Side-chain substitutions in a nanobody against a thiol:disulfide interchange protein

The starting design was a 118-residue nanobody directed at a thiol:disulfide interchange protein from Gammaproteobacteria. All structures and binding effects described here were predicted by computation, not measured in a laboratory.

Target sequence: MSPLNTGAYRLAAGLLLILALALPAHAQQQTMDGDAIWQTLEDSNWVQDGADDADRIIYTFTDPNCPYCDQFREQAAPWIEAGRVQLRHIMVGIIKRSSTPKAATILGSEDPEAKLAENRKAYESGGIEPDEALVKEAEGQVRENNFLMRDLGARATPTTIYWDGNGELAAKQGAPRPREMPAIMGSQKPE

Starting nanobody sequence: QVQLVESGGGLVQPGGSLRLSCVDSRSSISLYINNWYRQAPGKERELVAALFFTGRAKYADSVKGRFTISRDNAKNTVYLQMRDLKPEDTAVYYCNLLTIERLSDGPWGQGTQVTVSS

Predicted structure:
Amino acid sequence: MSPLNTGAYRLAAGLLLILALALPAHAQQQTMDGDAIWQTLEDSNWVQDGADDADRIIYTFTDPNCPYCDQFREQAAPWIEAGRVQLRHIMVGIIKRSSTPKAATILGSEDPEAKLAENRKAYESGGIEPDEALVKEAEGQVRENNFLMRDLGARATPTTIYWDGNGELAAKQGAPRPREMPAIMGSQKPE
Amino acid sequence: QVQLVESGGGLVQPGGSLRLSCVDSRSSISLYINNWYRQAPGKERELVAALFFTGRAKYADSVKGRFTISRDNAKNTVYLQMRDLKPEDTAVYYCNLLTIERLSDGPWGQGTQVTVSS
Repeated sequence: MSPLNTGAYRLAAGLLLILALALPAHAQQQTMDGDAIWQTLEDSNWVQDGADDADRIIYTFTDPNCPYCDQFREQAAPWIEAGRVQLRHIMVGIIKRSSTPKAATILGSEDPEAKLAENRKAYESGGIEPDEALVKEAEGQVRENNFLMRDLGARATPTTIYWDGNGELAAKQGAPRPREMPAIMGSQKPE
Repeated sequence: QVQLVESGGGLVQPGGSLRLSCVDSRSSISLYINNWYRQAPGKERELVAALFFTGRAKYADSVKGRFTISRDNAKNTVYLQMRDLKPEDTAVYYCNLLTIERLSDGPWGQGTQVTVSS
């Protein structure tokens, strides 16, 4: 009899401690399927939009030429500006031939958040102009993101991935309806 | 309705190898994210490996380098190749399929028992 001296005892205790330390706020947000996917999203090539210290992180696949991506960002603005949500844009290039060059220009710029905002502000006039040097530097990152989008079976932009109220990882393909926004953003719309 | 059948488990000595198989007779595994889980007695079920659409895989730290997940679309089968097995790998192993519309686990089949004994 040596149940206290077995590696299983130490491994079990260590497993519980590691799991607790690796999961940020709540054990229930940590379905193991969700954790694997979430880590993959975190490791992807994304652009931060919102405060560094926002309590809620959400990933969205964003194409620079996507009108519904622009619509979604406008709907999310109150939460982002209030500092409640950090939206992480996984830049993809799937809608037009110019999408990959624009996405690469955004990802490769000195301030990707500002470049993405510039593209949104210029959306009605065709968005930003691609920068050839930045395209060469970062187009590989966009192609990796395109593969990730296909990895997850996401077929449209925006596709937004978030933890729901039950602690399960969920996705919304396409622009959410306004009534769906509080669940995705994790709180009622700020005033 | 998804119907998953796990097989390939058994009794093996430490350091041995097994290959687990997962077959779904009702749907194409290429339309899903393919996962392997395990549950040891008295413990919660844990993800062991995930295989994404493009063939990218992710592994639990405890099995990285020893386990390999793969699929054969022609045979509609997902595999978990386990090498250098340890007593700590003793568990019932389950496969599961996820879609982008539902990124949560379940329902579960009966699984296949792997026992690593000295």

Residues are numbered sequentially along each chain, not by an antibody convention. The nanobody's CDR2 loop lay against a target helix, with Phe52, Phe53 and Thr54 gathered around target Asp151, and Ile33 of CDR1 resting on target Leu152. In CDR3, Ile100, Glu101, Leu103 and Ser104 met the target strand running from Glu168 to Gln173. Framework Leu47 touched target Ala36 on another helix, while binder Tyr37, Leu98 and Asp105 surrounded target Asp33.

Mutant 1. The Arg102→Pro variant was predicted to bind the target worse than the starting design, which remained the running best. Arg102, in CDR3, had made no steady target contact, yet the mutant could not be placed with confidence. Proline restricts the backbone and may have disturbed the neighboring residues that did touch the target.

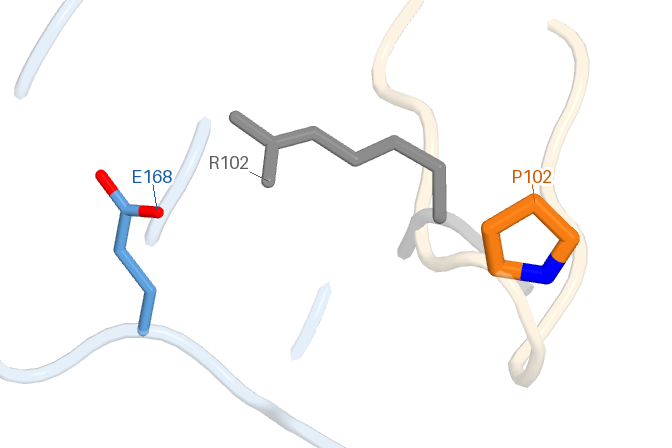
Arg102→Pro near target Glu168, with the old side chain gray, the new one orange and target residues blue. Dashes in these pictures mark polar contacts in a single prediction; the description keeps to bonds found in a majority of the models.

Mutant 2. Computationally, the binder carrying Glu101→Ile and Leu103→Lys in CDR3 bound unfavorably compared with the running best, and was set aside. Glu101 had hydrogen-bonded to target Gln173, and Leu103 had packed against target Leu169. No reliable binding geometry emerged. Isoleucine cannot form that side-chain bond, and lysine brings charge to a hydrophobic contact, so either could have been responsible.

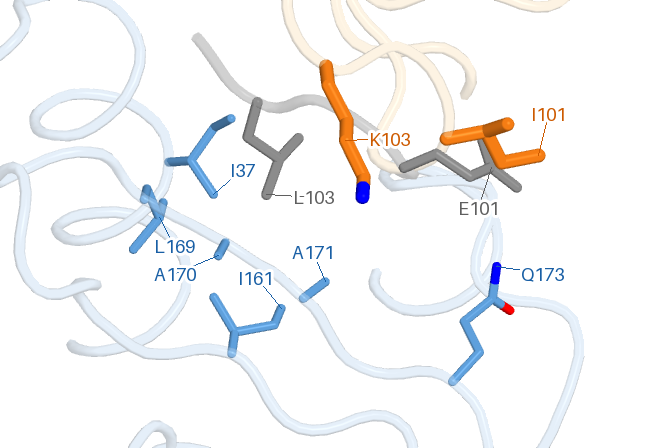
Glu101→Ile and Leu103→Lys, overlaid on the earlier design's pose, near target Leu169, Ala171 and Gln173.

Mutant 3. With Thr54→Glu and Lys58→Arg in CDR2, the predicted association with the target seemed to improve, and this mutant became the running best. Glu54 gave up threonine's side-chain hydrogen bond to target Asp151 but kept the backbone one, and its longer chain reached target Phe147 and Arg150. Lys58 had only grazed target Thr40 and Asp43, whereas Arg58 packed against the first and formed a salt bridge with the second. Both gains were plausible contributors.

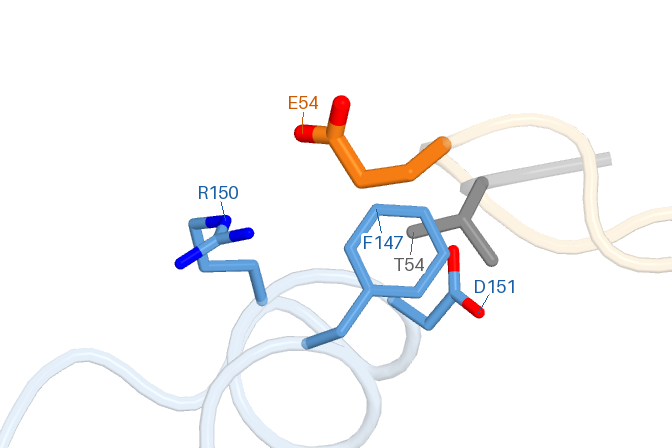
Thr54→Glu beside target Phe147, Arg150 and Asp151.

Mutant 4. Per the model, Ala50→Ser in CDR2 with Gly106→Phe in CDR3 probably impaired recognition of the target, and neither was kept. Before and after, position 50 only brushed target Ala36, and position 106 target Asp33. Elsewhere, binder Glu54 gained a salt bridge to target Arg150 but lost its packing on Phe147, and binder Trp108 reached target Gln29. These shifts did not clearly explain the decline.

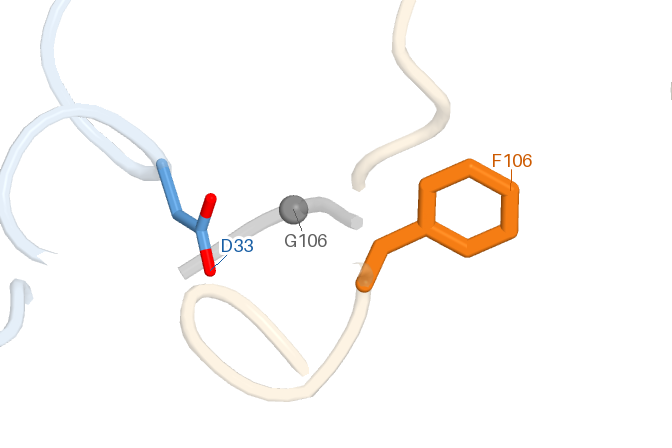
Gly106→Phe near target Asp33, with the old binder overlaid on the new pose.

Mutant 5. The sequence containing Phe52→Tyr and Arg58→Asn was predicted to bind far more loosely, and was dropped. Phe52 had nestled among target Ile37, Thr40, Asp151 and Leu152, while Arg58 had paired with target Asp43. The model found no convincing arrangement for the mutant. Tyrosine may have forced a hydroxyl into a largely nonpolar site, and the short, neutral asparagine could not reproduce the salt bridge.

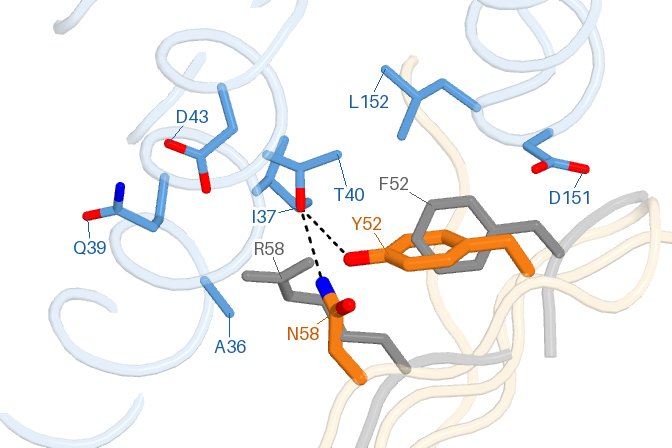
Phe52→Tyr and Arg58→Asn with target Ile37, Thr40, Asp43, Asp151 and Leu152.

Mutant 6. Phe53→Leu in CDR2 yielded a binder expected to grip the target far more firmly, and it became the running best. Phe53 had packed against target Asp151, Leu152 and Gly153. Leucine packed only against Asp151, but kept the backbone-to-backbone hydrogen bond with it and added a second bond from its own backbone. Binder Arg56 also settled against target Thr40. The smaller side chain may have let the loop seat better on the end of the helix.

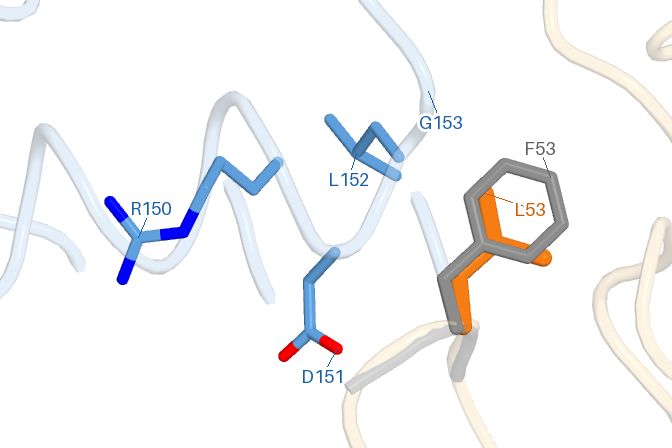
Phe53→Leu beside target Arg150, Asp151, Leu152 and Gly153.

Mutant 7. The variant with Phe52→Tyr and Leu53→Gln was predicted to bind far worse, and was discarded. Its position on the target was uncertain. Phe52 had been contacting both target helices, and Leu53 had been anchored to target Asp151. This second setback involving Tyr52 cast suspicion on the hydroxyl, although tyrosine was never tried alone and the polar glutamine may have shared the blame.

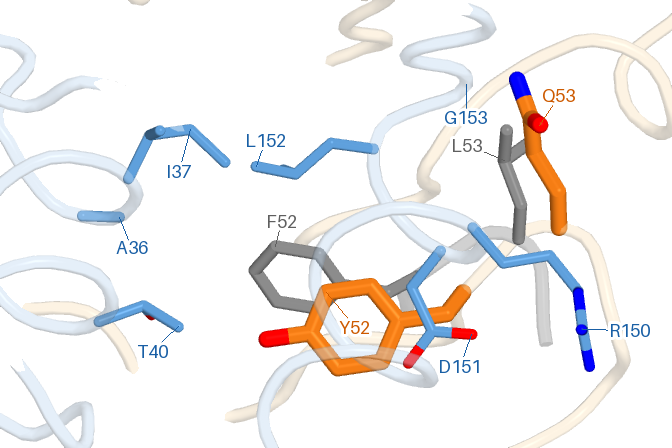
Phe52→Tyr and Leu53→Gln with target Ala36, Ile37, Thr40, Asp151 and Leu152.

Mutant 8. Computationally, the binder carrying Arg58→His and Ser104→Met bound comparably to the running best, which was retained. His58 packed against target Ala36 and Gln39 but lacked arginine's hydrogen bond to Thr40 and salt bridge to Asp43. Met104, like serine, lay against target Glu168. The salt bridge therefore appeared dispensable, at least in this combination.

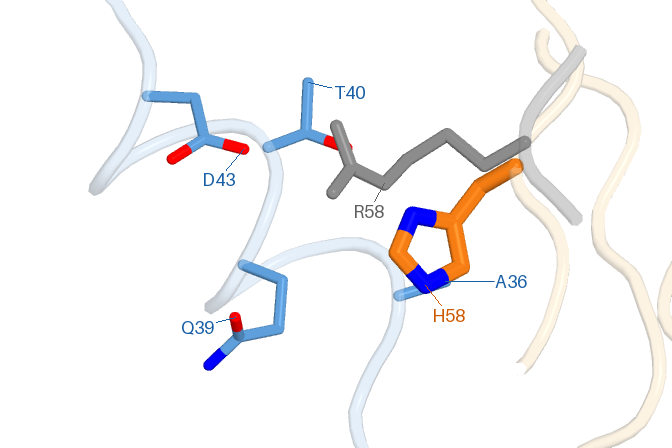
Arg58→His beside target Ala36, Gln39, Thr40 and Asp43.

Mutant 9. With Arg58→Ile and Leu103→Met, the modelled association seemed to deteriorate, so the running best stood. Ile58 touched only target Ala36, abandoning Gln39, Thr40 and Asp43. Met103 kept leucine's contacts with target Leu169 and Ala170 and added Ile37, while binder Ile100 shifted from target Gly153 and Gln173 toward Ile161. Poorer coverage of the polar helix face or this rearrangement of CDR3 could have accounted for the loss.

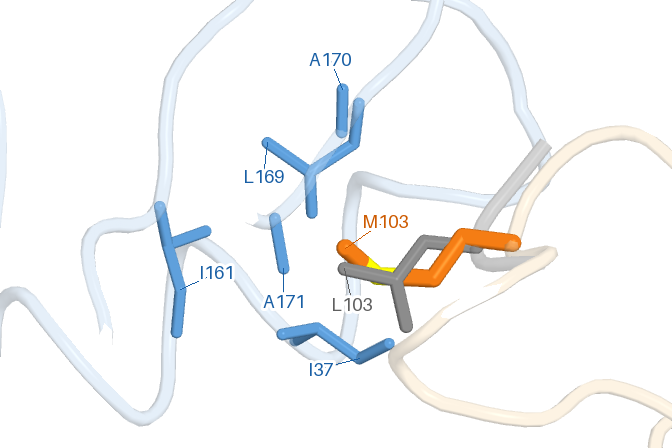
Leu103→Met among target Ile37, Ile161, Leu169, Ala170 and Ala171.

Mutant 10. Per the model, Leu98→Pro with Asp105→Phe probably impaired recognition severely, and the pair was rejected. Leu98 had packed against target Asp33, whereas Asp105 by then had no steady partner. The mutant could not be docked reliably. Proline near the base of CDR3 may have distorted the loop, though the bulky phenylalanine could also have interfered.

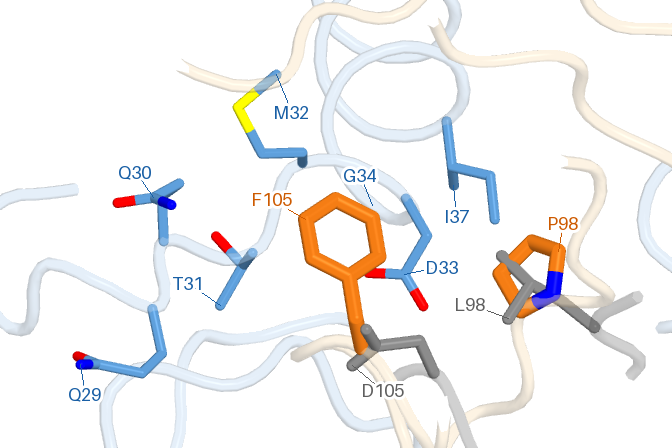
Leu98→Pro and Asp105→Phe, overlaid on the earlier design's pose, near target Met32, Asp33 and Gly34.

Mutant 11. The sequence containing Asn35→Met in CDR1 and Leu53→Ile was predicted to bind more loosely, and was not carried forward. Asn35 had scarcely reached target Asp33, while methionine packed against target Ile37. Ile53 kept the backbone-to-backbone bond with target Asp151 but lost the second hydrogen bond, although binder Gly55 gained one. Binder Phe52 also slipped off target Ala36. Isoleucine's branching next to the backbone may have altered the loop's fit, but Met35 could equally have done so.

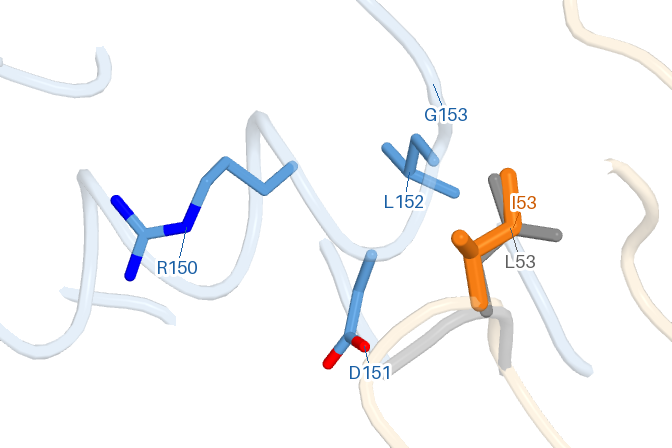
Leu53→Ile beside target Arg150, Asp151, Leu152 and Gly153.

Mutant 12. Asn34→Ser in CDR1 with Arg56→Ser in CDR2 yielded a binder computed to grip the target more firmly, making it the running best. Position 34 had no steady target contact in either form. Arg56 had packed against target Thr40 and formed a salt bridge with Asp151, whereas Ser56 simply hydrogen-bonded to Asp151. A short side chain may have served this crowded aspartate at less cost in flexibility, although an indirect effect of Ser34 could not be excluded.

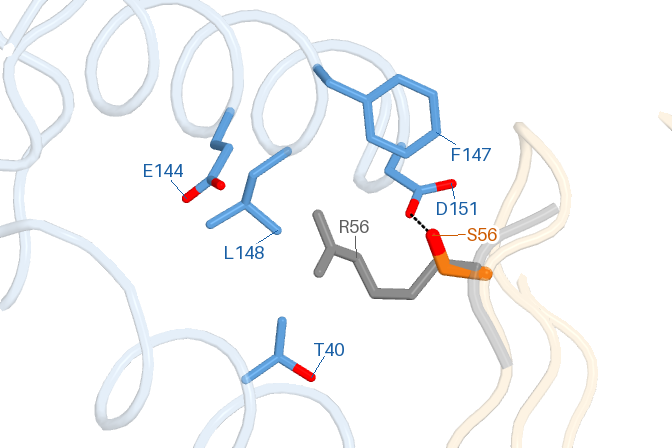
Arg56→Ser with target Thr40, Phe147, Leu148 and Asp151.

Mutant 13. The Leu31→Val variant was predicted to bind about equally well, and leucine was kept. Neither side chain at this CDR1 position made steady contact with the target, consistent with the tolerance of a small, conservative change.

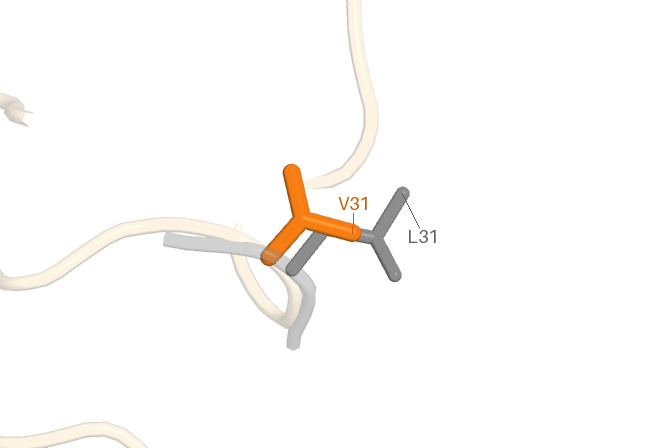
Leu31→Val, with no target residue close enough to be drawn.

Mutant 14. Computationally, the binder carrying Ile33→Glu and Gly55→Tyr bound very unfavorably compared with the running best, and was abandoned. Ile33 had packed against target Leu152, and Gly55 had lightly touched target Asp151. No trustworthy complex was obtained. Glutamate would have put charge against a hydrophobic residue, while tyrosine may have crowded or strained the CDR2 turn.

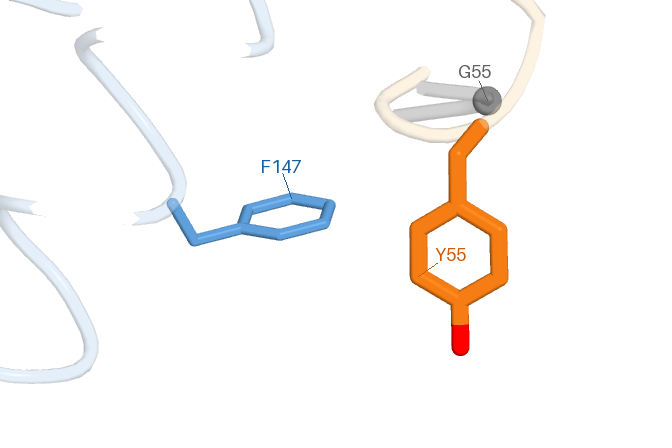
Gly55→Tyr, overlaid on the earlier design's pose, near target Phe147.

Mutant 15. With Glu54→Val and Leu103→Arg, the predicted association seemed to deteriorate sharply, leaving the running best unchanged. Glu54 had spanned target Phe147, Arg150 and Asp151, and Leu103 had covered target Leu169 and Ala170. The mutant's placement was unresolved. Valine offered less reach, and arginine, like the earlier lysine, put a positive charge at a nonpolar contact. Their effects could not be separated.

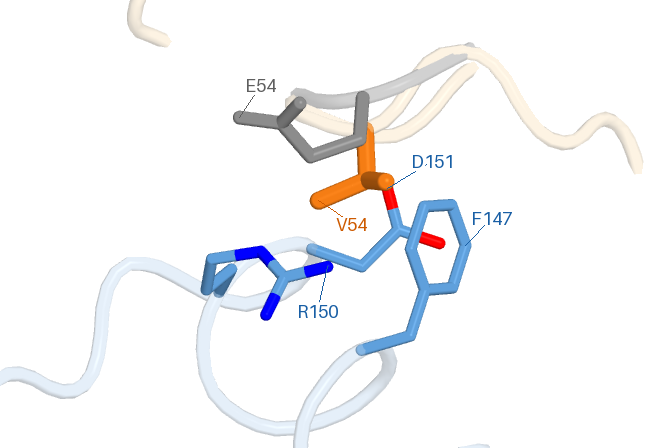
Glu54→Val, overlaid on the earlier design's pose, near target Phe147, Arg150 and Asp151.

The best design overall was mutant 12, which carried Asn34→Ser, Phe53→Leu, Thr54→Glu, Arg56→Ser and Lys58→Arg. It was predicted to bind far better than the starting design, with a confidently modelled interface.

Final nanobody sequence: QVQLVESGGGLVQPGGSLRLSCVDSRSSISLYISNWYRQAPGKERELVAALFLEGSARYADSVKGRFTISRDNAKNTVYLQMRDLKPEDTAVYYCNLLTIERLSDGPWGQGTQVTVSS

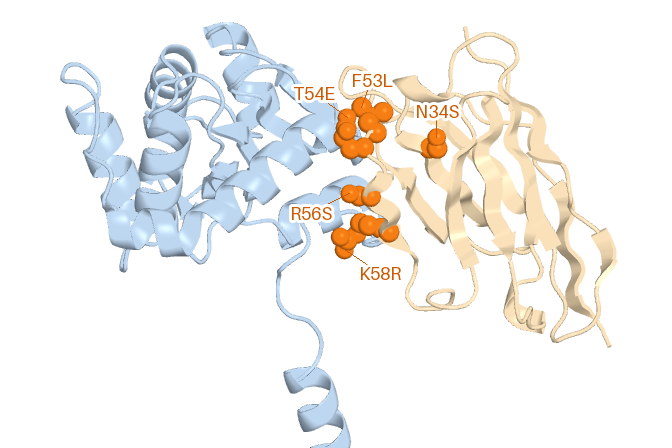
The final complex, with the target pale blue, the binder pale orange and side chains that differ from the start shown as orange spheres.

The predictions favored a binder whose CDR2 fitted closely around target Asp151, with hydrogen bonds from the backbone of Leu53 and Glu54 and the side chain of Ser56. Leucine in place of phenylalanine at position 53 was the only gain traced to a single substitution. Position 54 appeared to suit a long side chain reaching target Phe147 and Arg150, and position 58 a sizeable polar one along the helix bearing target Gln39, Thr40 and Asp43. Nonpolar residues carried much of the rest: binder Phe52 lay between the two helices, Ile33 on target Leu152, and Ile100 and Leu103 along the target strand at Leu169 to Ala171.

The predictions argued against proline at binder positions 98 and 102, charge at 33 or 103, tyrosine at 52 and bulk at 55. Apart from Pro102, these warnings came from paired substitutions and remained inferences.